The target is a DUF3224 domain-containing protein from Pseudomonadota, possibly just one domain of it: MSDKKPLVATGEFLVTLSAPEAVLHEGAPTSGRHTLSKTYQGGLQGRASGEMLSAGQPQNGQASYVAIESFTGSLGGQTGGFSLAHFGEMDNGSEILKVNIVPGSGDGELTGIRGHLQIRRDAGKHFYTLTYWII

The starting design is an 82-residue minibinder: MKKKIVFYKKDGDKKKLLEEFSDNVDEKNLPEVASKFLKKHGISKKDFKKNLSDYEVYYRVDDDGDEEEISSDQIFFLVFML

The site is a set of target strands, bearing Leu17, Met52, Tyr65 and Met90, with neighbouring loops around Pro20, Gln59 and Gly124. The binder's third helix and terminal Leu82 lie against the strands, while helices 1 and 2 reach the flanks. All structures and binding effects here are computed, so treat them as plausible estimates rather than measurements.

Mutations always refer to the binder. Each mutant is built on the best design so far, which I call the working design.

## Mutant 1

Against the starting design, serine 35 to tyrosine, aspartate 73 to serine and leucine 78 to threonine are predicted to give a better binder. Tyr35 rests on target Ala123, as serine did. In helix 3, Ser73 keeps target Pro58 but releases Pro20, which binder Ser71 picks up. Thr78 gives up target Val15 and Thr16 while retaining Leu17 and a backbone hydrogen bond to His126.

Binder Lys49 and Leu52 also gain backbone hydrogen bonds to target Gly61 and Gln59, so the smaller side chains may let the binder settle differently. All three mutations carry forward.

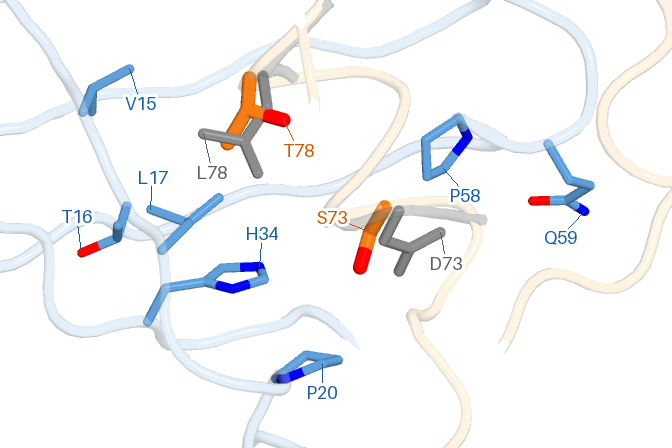
Leucine 78 to threonine and aspartate 73 to serine, with old side chains gray, new ones orange, and target residues including Leu17, Pro20 and Pro58 blue. Here and below, any dashes link polar atoms that lie close in one sampled model; a bond that most other predictions lack is treated as absent in the text.

## Mutant 2

With proline 31 to isoleucine, phenylalanine 77 to arginine and methionine 81 to leucine, the mutant is predicted to bind far worse. It has no reliable docked position, so only the old contacts offer clues. Phe77 sat among target Leu17, Met52 and Tyr65, a greasy setting that probably suits arginine poorly. Pro31 against target Gly124 and His126, and Met81 against Tyr65 and Met90, could matter too.

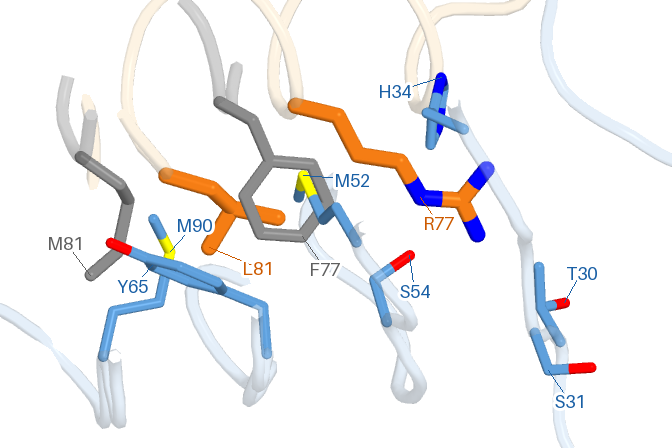
Methionine 81 to leucine and phenylalanine 77 to arginine, with target Met52, Tyr65 and Met90.

## Mutant 3

After tyrosine 35 to serine, phenylalanine 76 to asparagine and phenylalanine 80 to leucine, much predicted affinity is lost. Phe76 covered target Pro58, Gly61, Ala63 and Met90. Asn76 hydrogen-bonds to the Pro58 backbone but leaves Gly61 and Ala63, plausibly a poor trade for nonpolar cover. Ser35 still touches target Ala123, and Leu80 keeps the backbone bond to target Arg121.

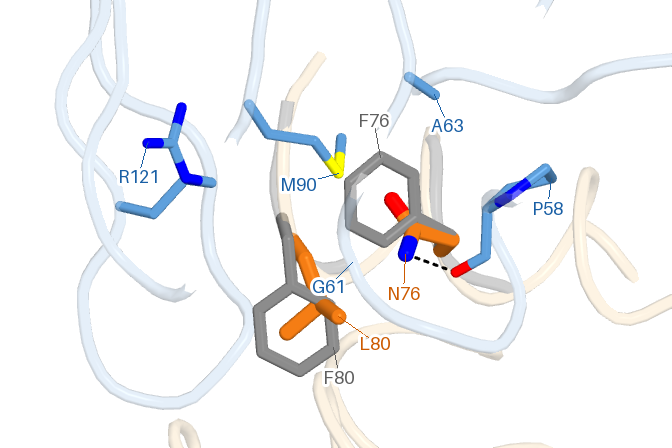
Phenylalanine 76 to asparagine and phenylalanine 80 to leucine, with target Pro58, Met90 and Arg121.

## Mutant 4

Engineered into the working design, lysine 28 to glutamine, glutamate 32 to leucine and serine 53 to histidine greatly loosen predicted binding. Both flanks suffer. In helix 1, Gln28 leaves target Leu14 and Thr16, Leu32 loses target Lys125, and binder Pro31 and Tyr35 lose their contacts. In helix 2, His53 lacks serine's backbone bond to target Gln59, perhaps because the ring is too bulky there.

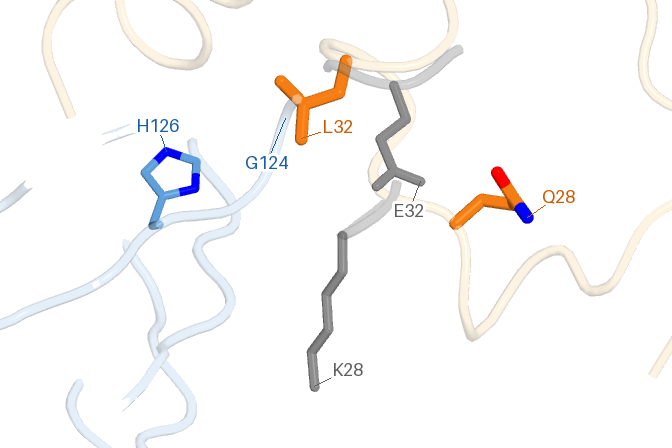
Glutamate 32 to leucine and lysine 28 to glutamine near target Gly124 and His126, with the old binder laid onto the new pose.

## Mutant 5

Against the working design, glutamate 27 to glutamine, glutamine 74 to glutamate and leucine 82 to glutamate are predicted to make a much poorer binder. Glu82 gains a salt bridge to target Lys38 and a hydrogen bond to Tyr65, but loses leucine's contacts with Val15 and Leu17 and sits near the target's negative Glu69. Glu74, lacking an amide donor, drops the hydrogen bond to the target Leu17 backbone. Either change could be costly, whereas position 27 was only grazing the target.

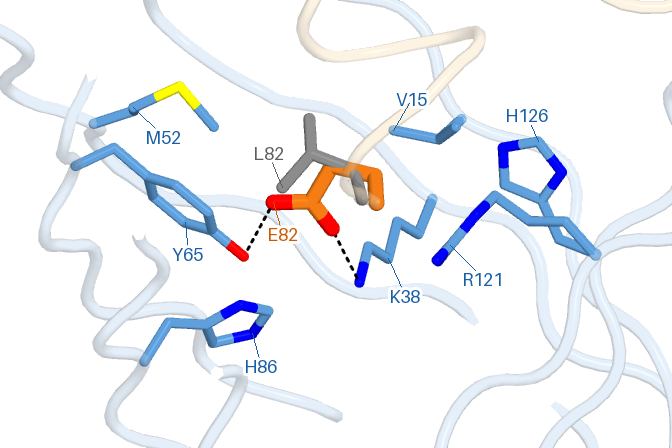
Leucine 82 to glutamate, with target Val15, Lys38, Met52 and Tyr65.

## Mutant 6

The mutant with glutamate 27 to threonine, tyrosine 35 to tryptophan and lysine 50 to tyrosine is predicted to bind about as well. Thr27 stays marginal, and Trp35 meets the same target Ala123. Tyr50 turns a glancing contact into packing on target Gly61 and a hydrogen bond to the Gly93 backbone. These additions bring no evident benefit, and the working design stands.

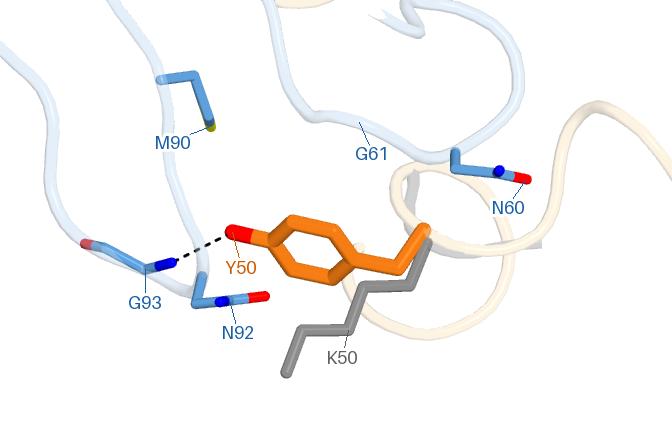
Lysine 50 to tyrosine, with target Asn60, Gly61 and Gly93.

## Mutant 7

As a result of serine 53 to glycine, tyrosine 59 to leucine and serine 72 to histidine, predicted affinity is gained. Gly53 keeps the backbone bond to target Gln59 without needing a side chain, and His72 takes over serine's contact with that same residue. Binder position 59, in a strand, has no steady target contact before or after. Binder Ser73 gains a hydrogen bond to target His34, which may help, though no single mutation can be credited. This becomes the working design.

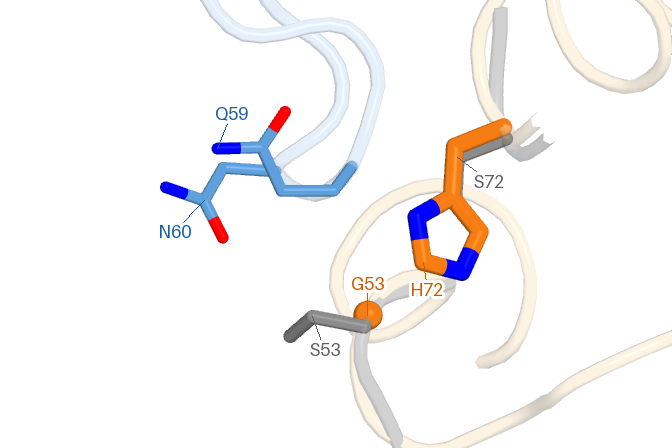
Serine 53 to glycine and serine 72 to histidine, with target Gln59 and Asn60.

## Mutant 8

Introducing lysine 28 to serine, lysine 49 to glutamine and methionine 81 to leucine roughly preserves predicted binding. Ser28 only brushes target Leu14, while Gln49 keeps lysine's contacts and adds a hydrogen bond to the target Gly93 backbone. Leu81 occupies methionine's place against target Tyr65, Gly88, Glu89 and Met90. A similarly sized hydrophobe seems acceptable, which shifts suspicion in mutant 2 toward positions 31 and 77. None of these mutations is kept.

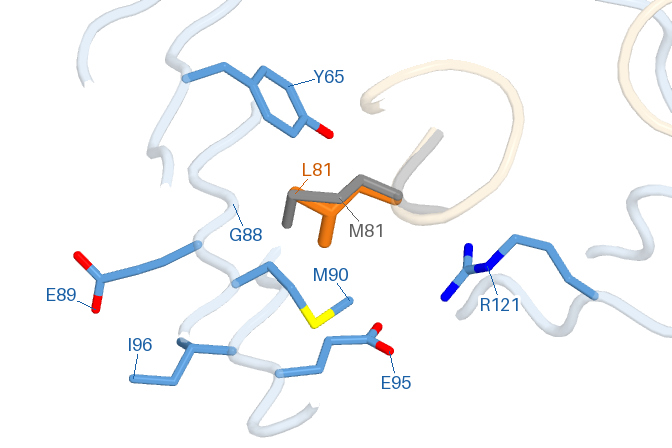
Methionine 81 to leucine, with target Tyr65, Gly88, Glu89 and Met90.

## Mutant 9

Lysine 49 to asparagine, leucine 52 to threonine and methionine 81 to tryptophan are predicted to leave a far poorer binder than the working design. No dependable complex emerges. Tryptophan may be too large for the space Met81 fills beside target Tyr65, though the other mutations alter residues that held the target's Gln59 to Gly61 loop.

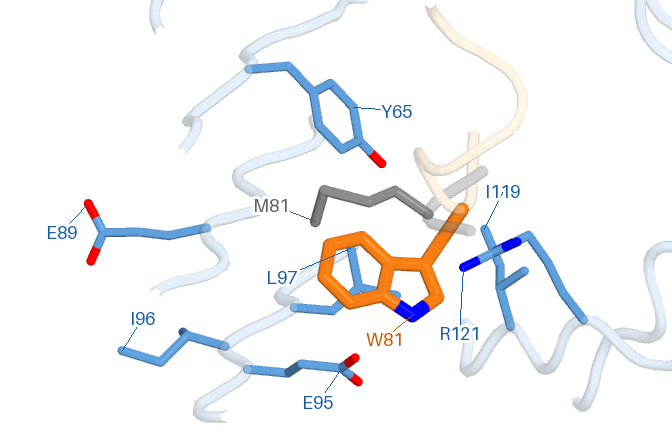
Methionine 81 to tryptophan, with target Tyr65, Leu97 and Arg121.

## Mutant 10

The glutamate 27 to tyrosine, histidine 72 to asparagine and valine 79 to tryptophan mutant binds worse in the prediction. Asn72 still meets target Gln59, and both new aromatics hardly reach the target. Elsewhere, binder Ser73 loses its bond to target His34, and binder Glu32 its backbone bond to target Gly124. That suggests a shifted fit, without showing which mutation causes it.

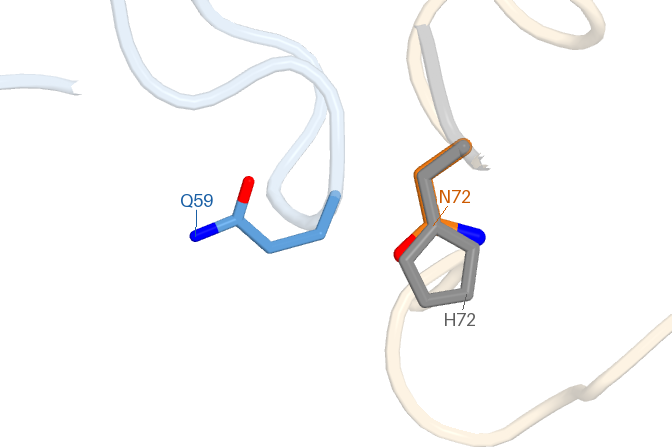
Histidine 72 to asparagine, beside target Gln59.

## Mutant 11

With lysine 28 to arginine, lysine 49 to isoleucine and leucine 52 to isoleucine, predicted affinity is neither clearly gained nor lost. Both isoleucines lie against target Gln59, but the helix 2 backbone bonds to that loop disappear. Arg28 adds target Thr16, and binder Lys45 forms a salt bridge with target Glu95, possibly compensating. The working design is unchanged.

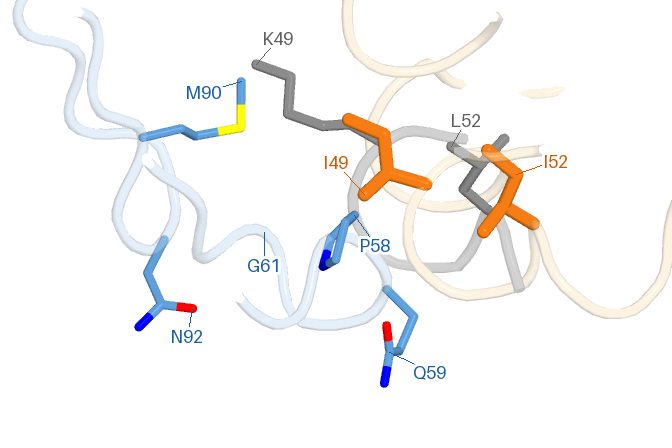
Lysine 49 to isoleucine and leucine 52 to isoleucine, with target Gln59, Gly61 and Met90.

## Mutant 12

In the working design, lysine 50 to arginine, leucine 52 to arginine and glutamine 74 to asparagine sharply loosen predicted binding. The binder's placement becomes uncertain. Asparagine is a methylene shorter than glutamine and may not reach the target Leu17 backbone. Arg52 also puts a charge where leucine leaned on target Gln59, while Lys50 had little contact to lose.

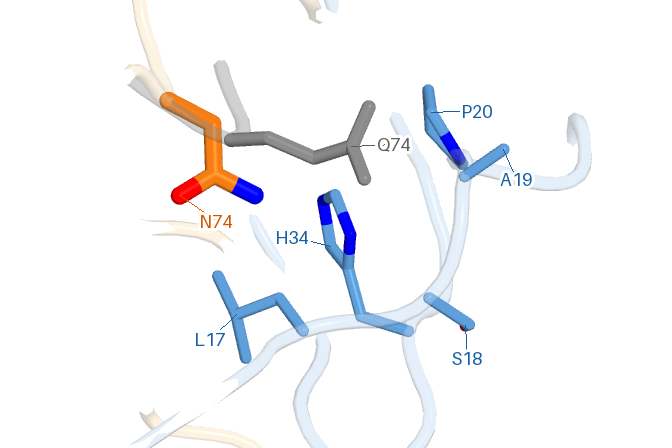
Glutamine 74 to asparagine near target Leu17, Ser18 and Pro20, with the mutant laid onto the earlier design's pose.

## Mutant 13

Against the working design, leucine 52 to valine, glutamine 74 to glutamate and leucine 82 to arginine should yield a much poorer binder, according to the prediction. There is no trustworthy pose to inspect. Leu82 nestled among target Val15, Leu17, Leu36 and Tyr65, and both charges have now fared badly there. A need for a hydrophobe is plausible, but both mutants also carry Glu74.

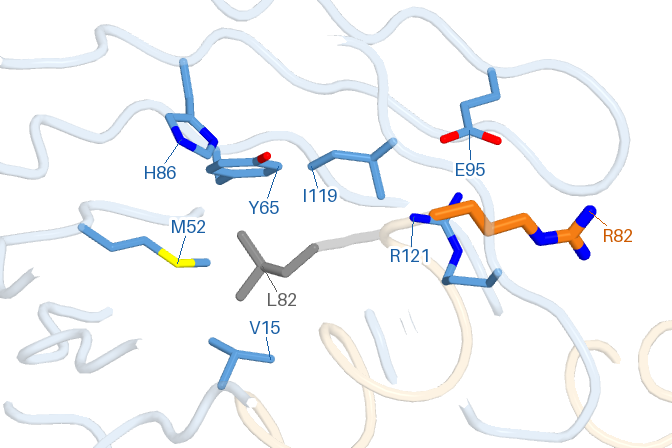
Leucine 82 to arginine near target Val15, Met52 and Tyr65, with the mutant laid onto the earlier design's pose.

## Mutant 14

The mutant carrying tyrosine 35 to phenylalanine, histidine 72 to leucine and methionine 81 to tyrosine is expected to bind far worse. It finds no convincing position on the target. The first two mutations alter flanking contacts with target Ala123 and Gln59. I suspect Tyr81 more, since it repeats the move from a flexible chain to a bulky ring.

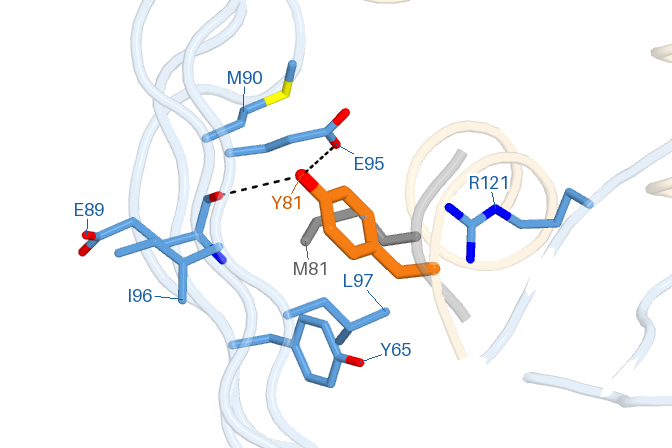
Methionine 81 to tyrosine, with target Tyr65, Met90 and Leu97.

## Mutant 15

Following tyrosine 35 to methionine, leucine 52 to tyrosine and methionine 81 to serine, predicted affinity falls steeply. Ser81 keeps the backbone bond to target Arg121 but loses all of methionine's packing, so too small may be a problem as well as too large. Tyr52 touches target Gln59 without the backbone bond, and Met35 still meets target Ala123.

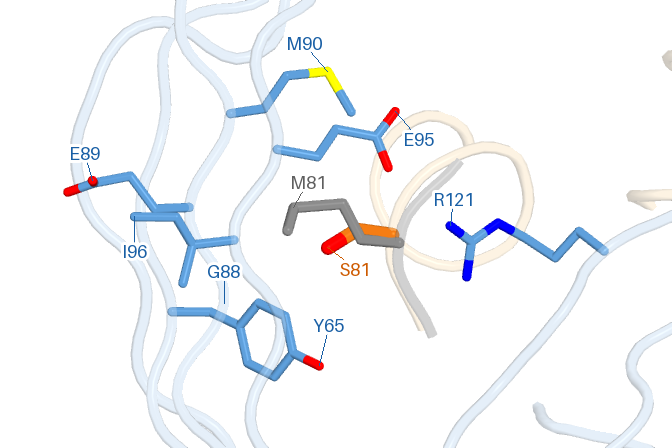
Methionine 81 to serine, with target Tyr65, Gly88, Met90 and Arg121.

## Mutant 16

Together, glutamate 27 to histidine, phenylalanine 77 to valine and phenylalanine 80 to valine loosen predicted binding. Val77 retains target Leu17, Met52 and Tyr65 but no longer reaches Ser54, Ala63 or Ser64, probably underfilling the space. New contacts from His27 to target Thr16 and from Val80 to target Met90 do not make up the difference.

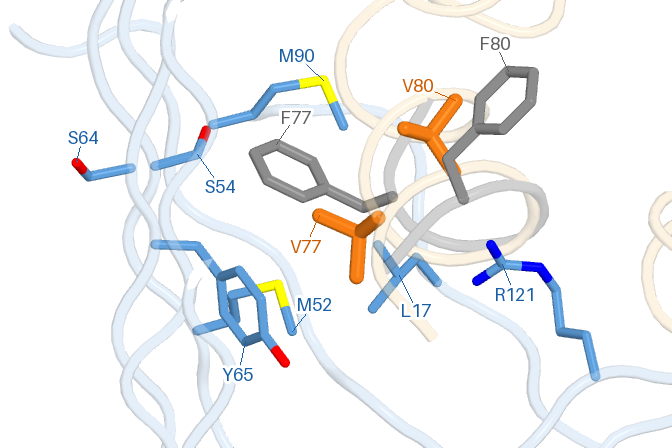
Phenylalanine 77 to valine and phenylalanine 80 to valine, with target Leu17, Met52, Tyr65 and Met90.

## Mutant 17

Glutamate 32 to glutamine, glutamine 74 to asparagine and methionine 81 to lysine make for a far poorer predicted binder than the working design. The docking is unreliable. Lysine resembles methionine in shape but would bring charge into a packed spot near target Arg121. Gln32 removes a negative charge beside target Lys125, and Asn74 again shortens the hydrogen-bond donor, so the blame cannot be divided.

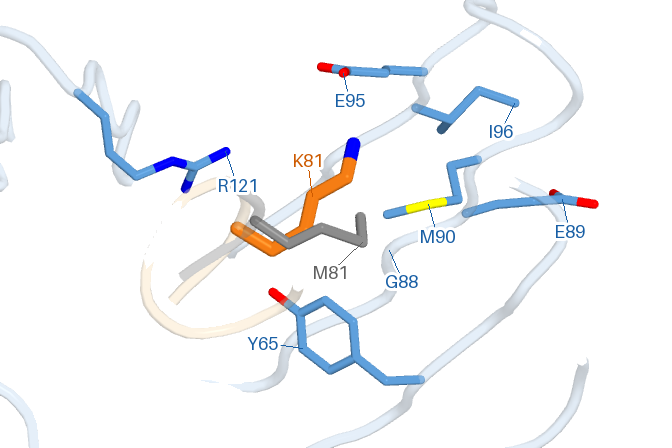
Methionine 81 to lysine, with target Tyr65, Glu95 and Arg121.

## Mutant 18

The lysine 28 to arginine, glutamine 74 to tyrosine and phenylalanine 76 to methionine mutant is modelled as binding worse. Tyr74 touches target Leu17 but loses the hydrogen bond and the contacts with Ser18, Ala19 and Pro20. Met76 keeps most of phenylalanine's partners except target Ala63. Arg28, moving from target Leu14 to Thr16, was tolerated in mutant 11, so helix 3 is the likelier cause.

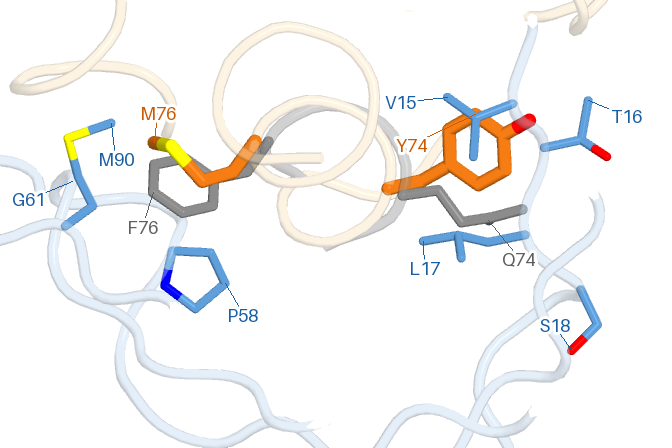
Phenylalanine 76 to methionine and glutamine 74 to tyrosine, with target Leu17, Ser18, Pro58 and Met90.

## The resulting design

The best design overall is mutant 7, which carries Tyr35, Gly53, Leu59, His72, Ser73 and Thr78. It has a confidently modelled interface and is predicted to bind better than the start.

Its sequence: MKKKIVFYKKDGDKKKLLEEFSDNVDEKNLPEVAYKFLKKHGISKKDFKKNLGDYEVYLRVDDDGDEEEISHSQIFFTVFML

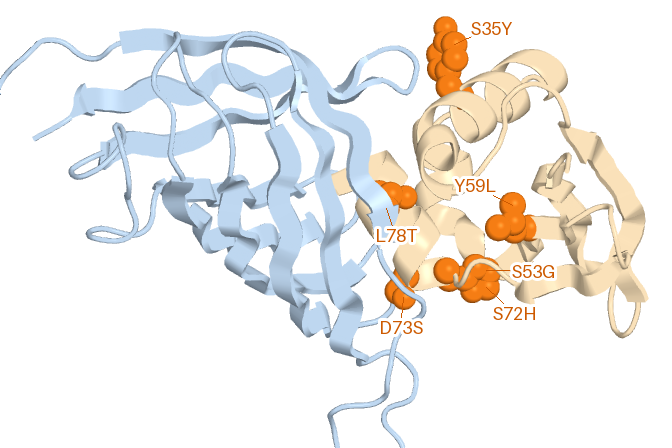
The whole final complex, target pale blue and binder pale orange, with side chains that differ from the start as orange spheres.

## What this target wants

Since mutations always came in threes, these preferences are inferences. The predictions favor a hydrophobic core supplied by the binder's last helix and terminus: Phe76 over target Pro58 and Met90, Phe77 among target Leu17, Met52 and Tyr65, methionine or leucine at 81, and Leu82 beside target Val15 and Leu36. They also favor Gln74, which can hydrogen-bond to the target Leu17 backbone. Every mutant replacing it has weaker predicted binding.

Around that core, the favored arrangement has Ser73 and Thr78, a small residue at 53, leucine or isoleucine at 52 against target Gln59, and Pro31 and Glu32 against the target's Gly124 loop. Positions 28, 35, 49 and 50 accept some variation, though their extra contacts bring no clear predicted gain.

The predictions argue against charge at 77, 81 or 82, smaller side chains at 76 or 77, and either an aromatic ring or a tiny side chain at 81.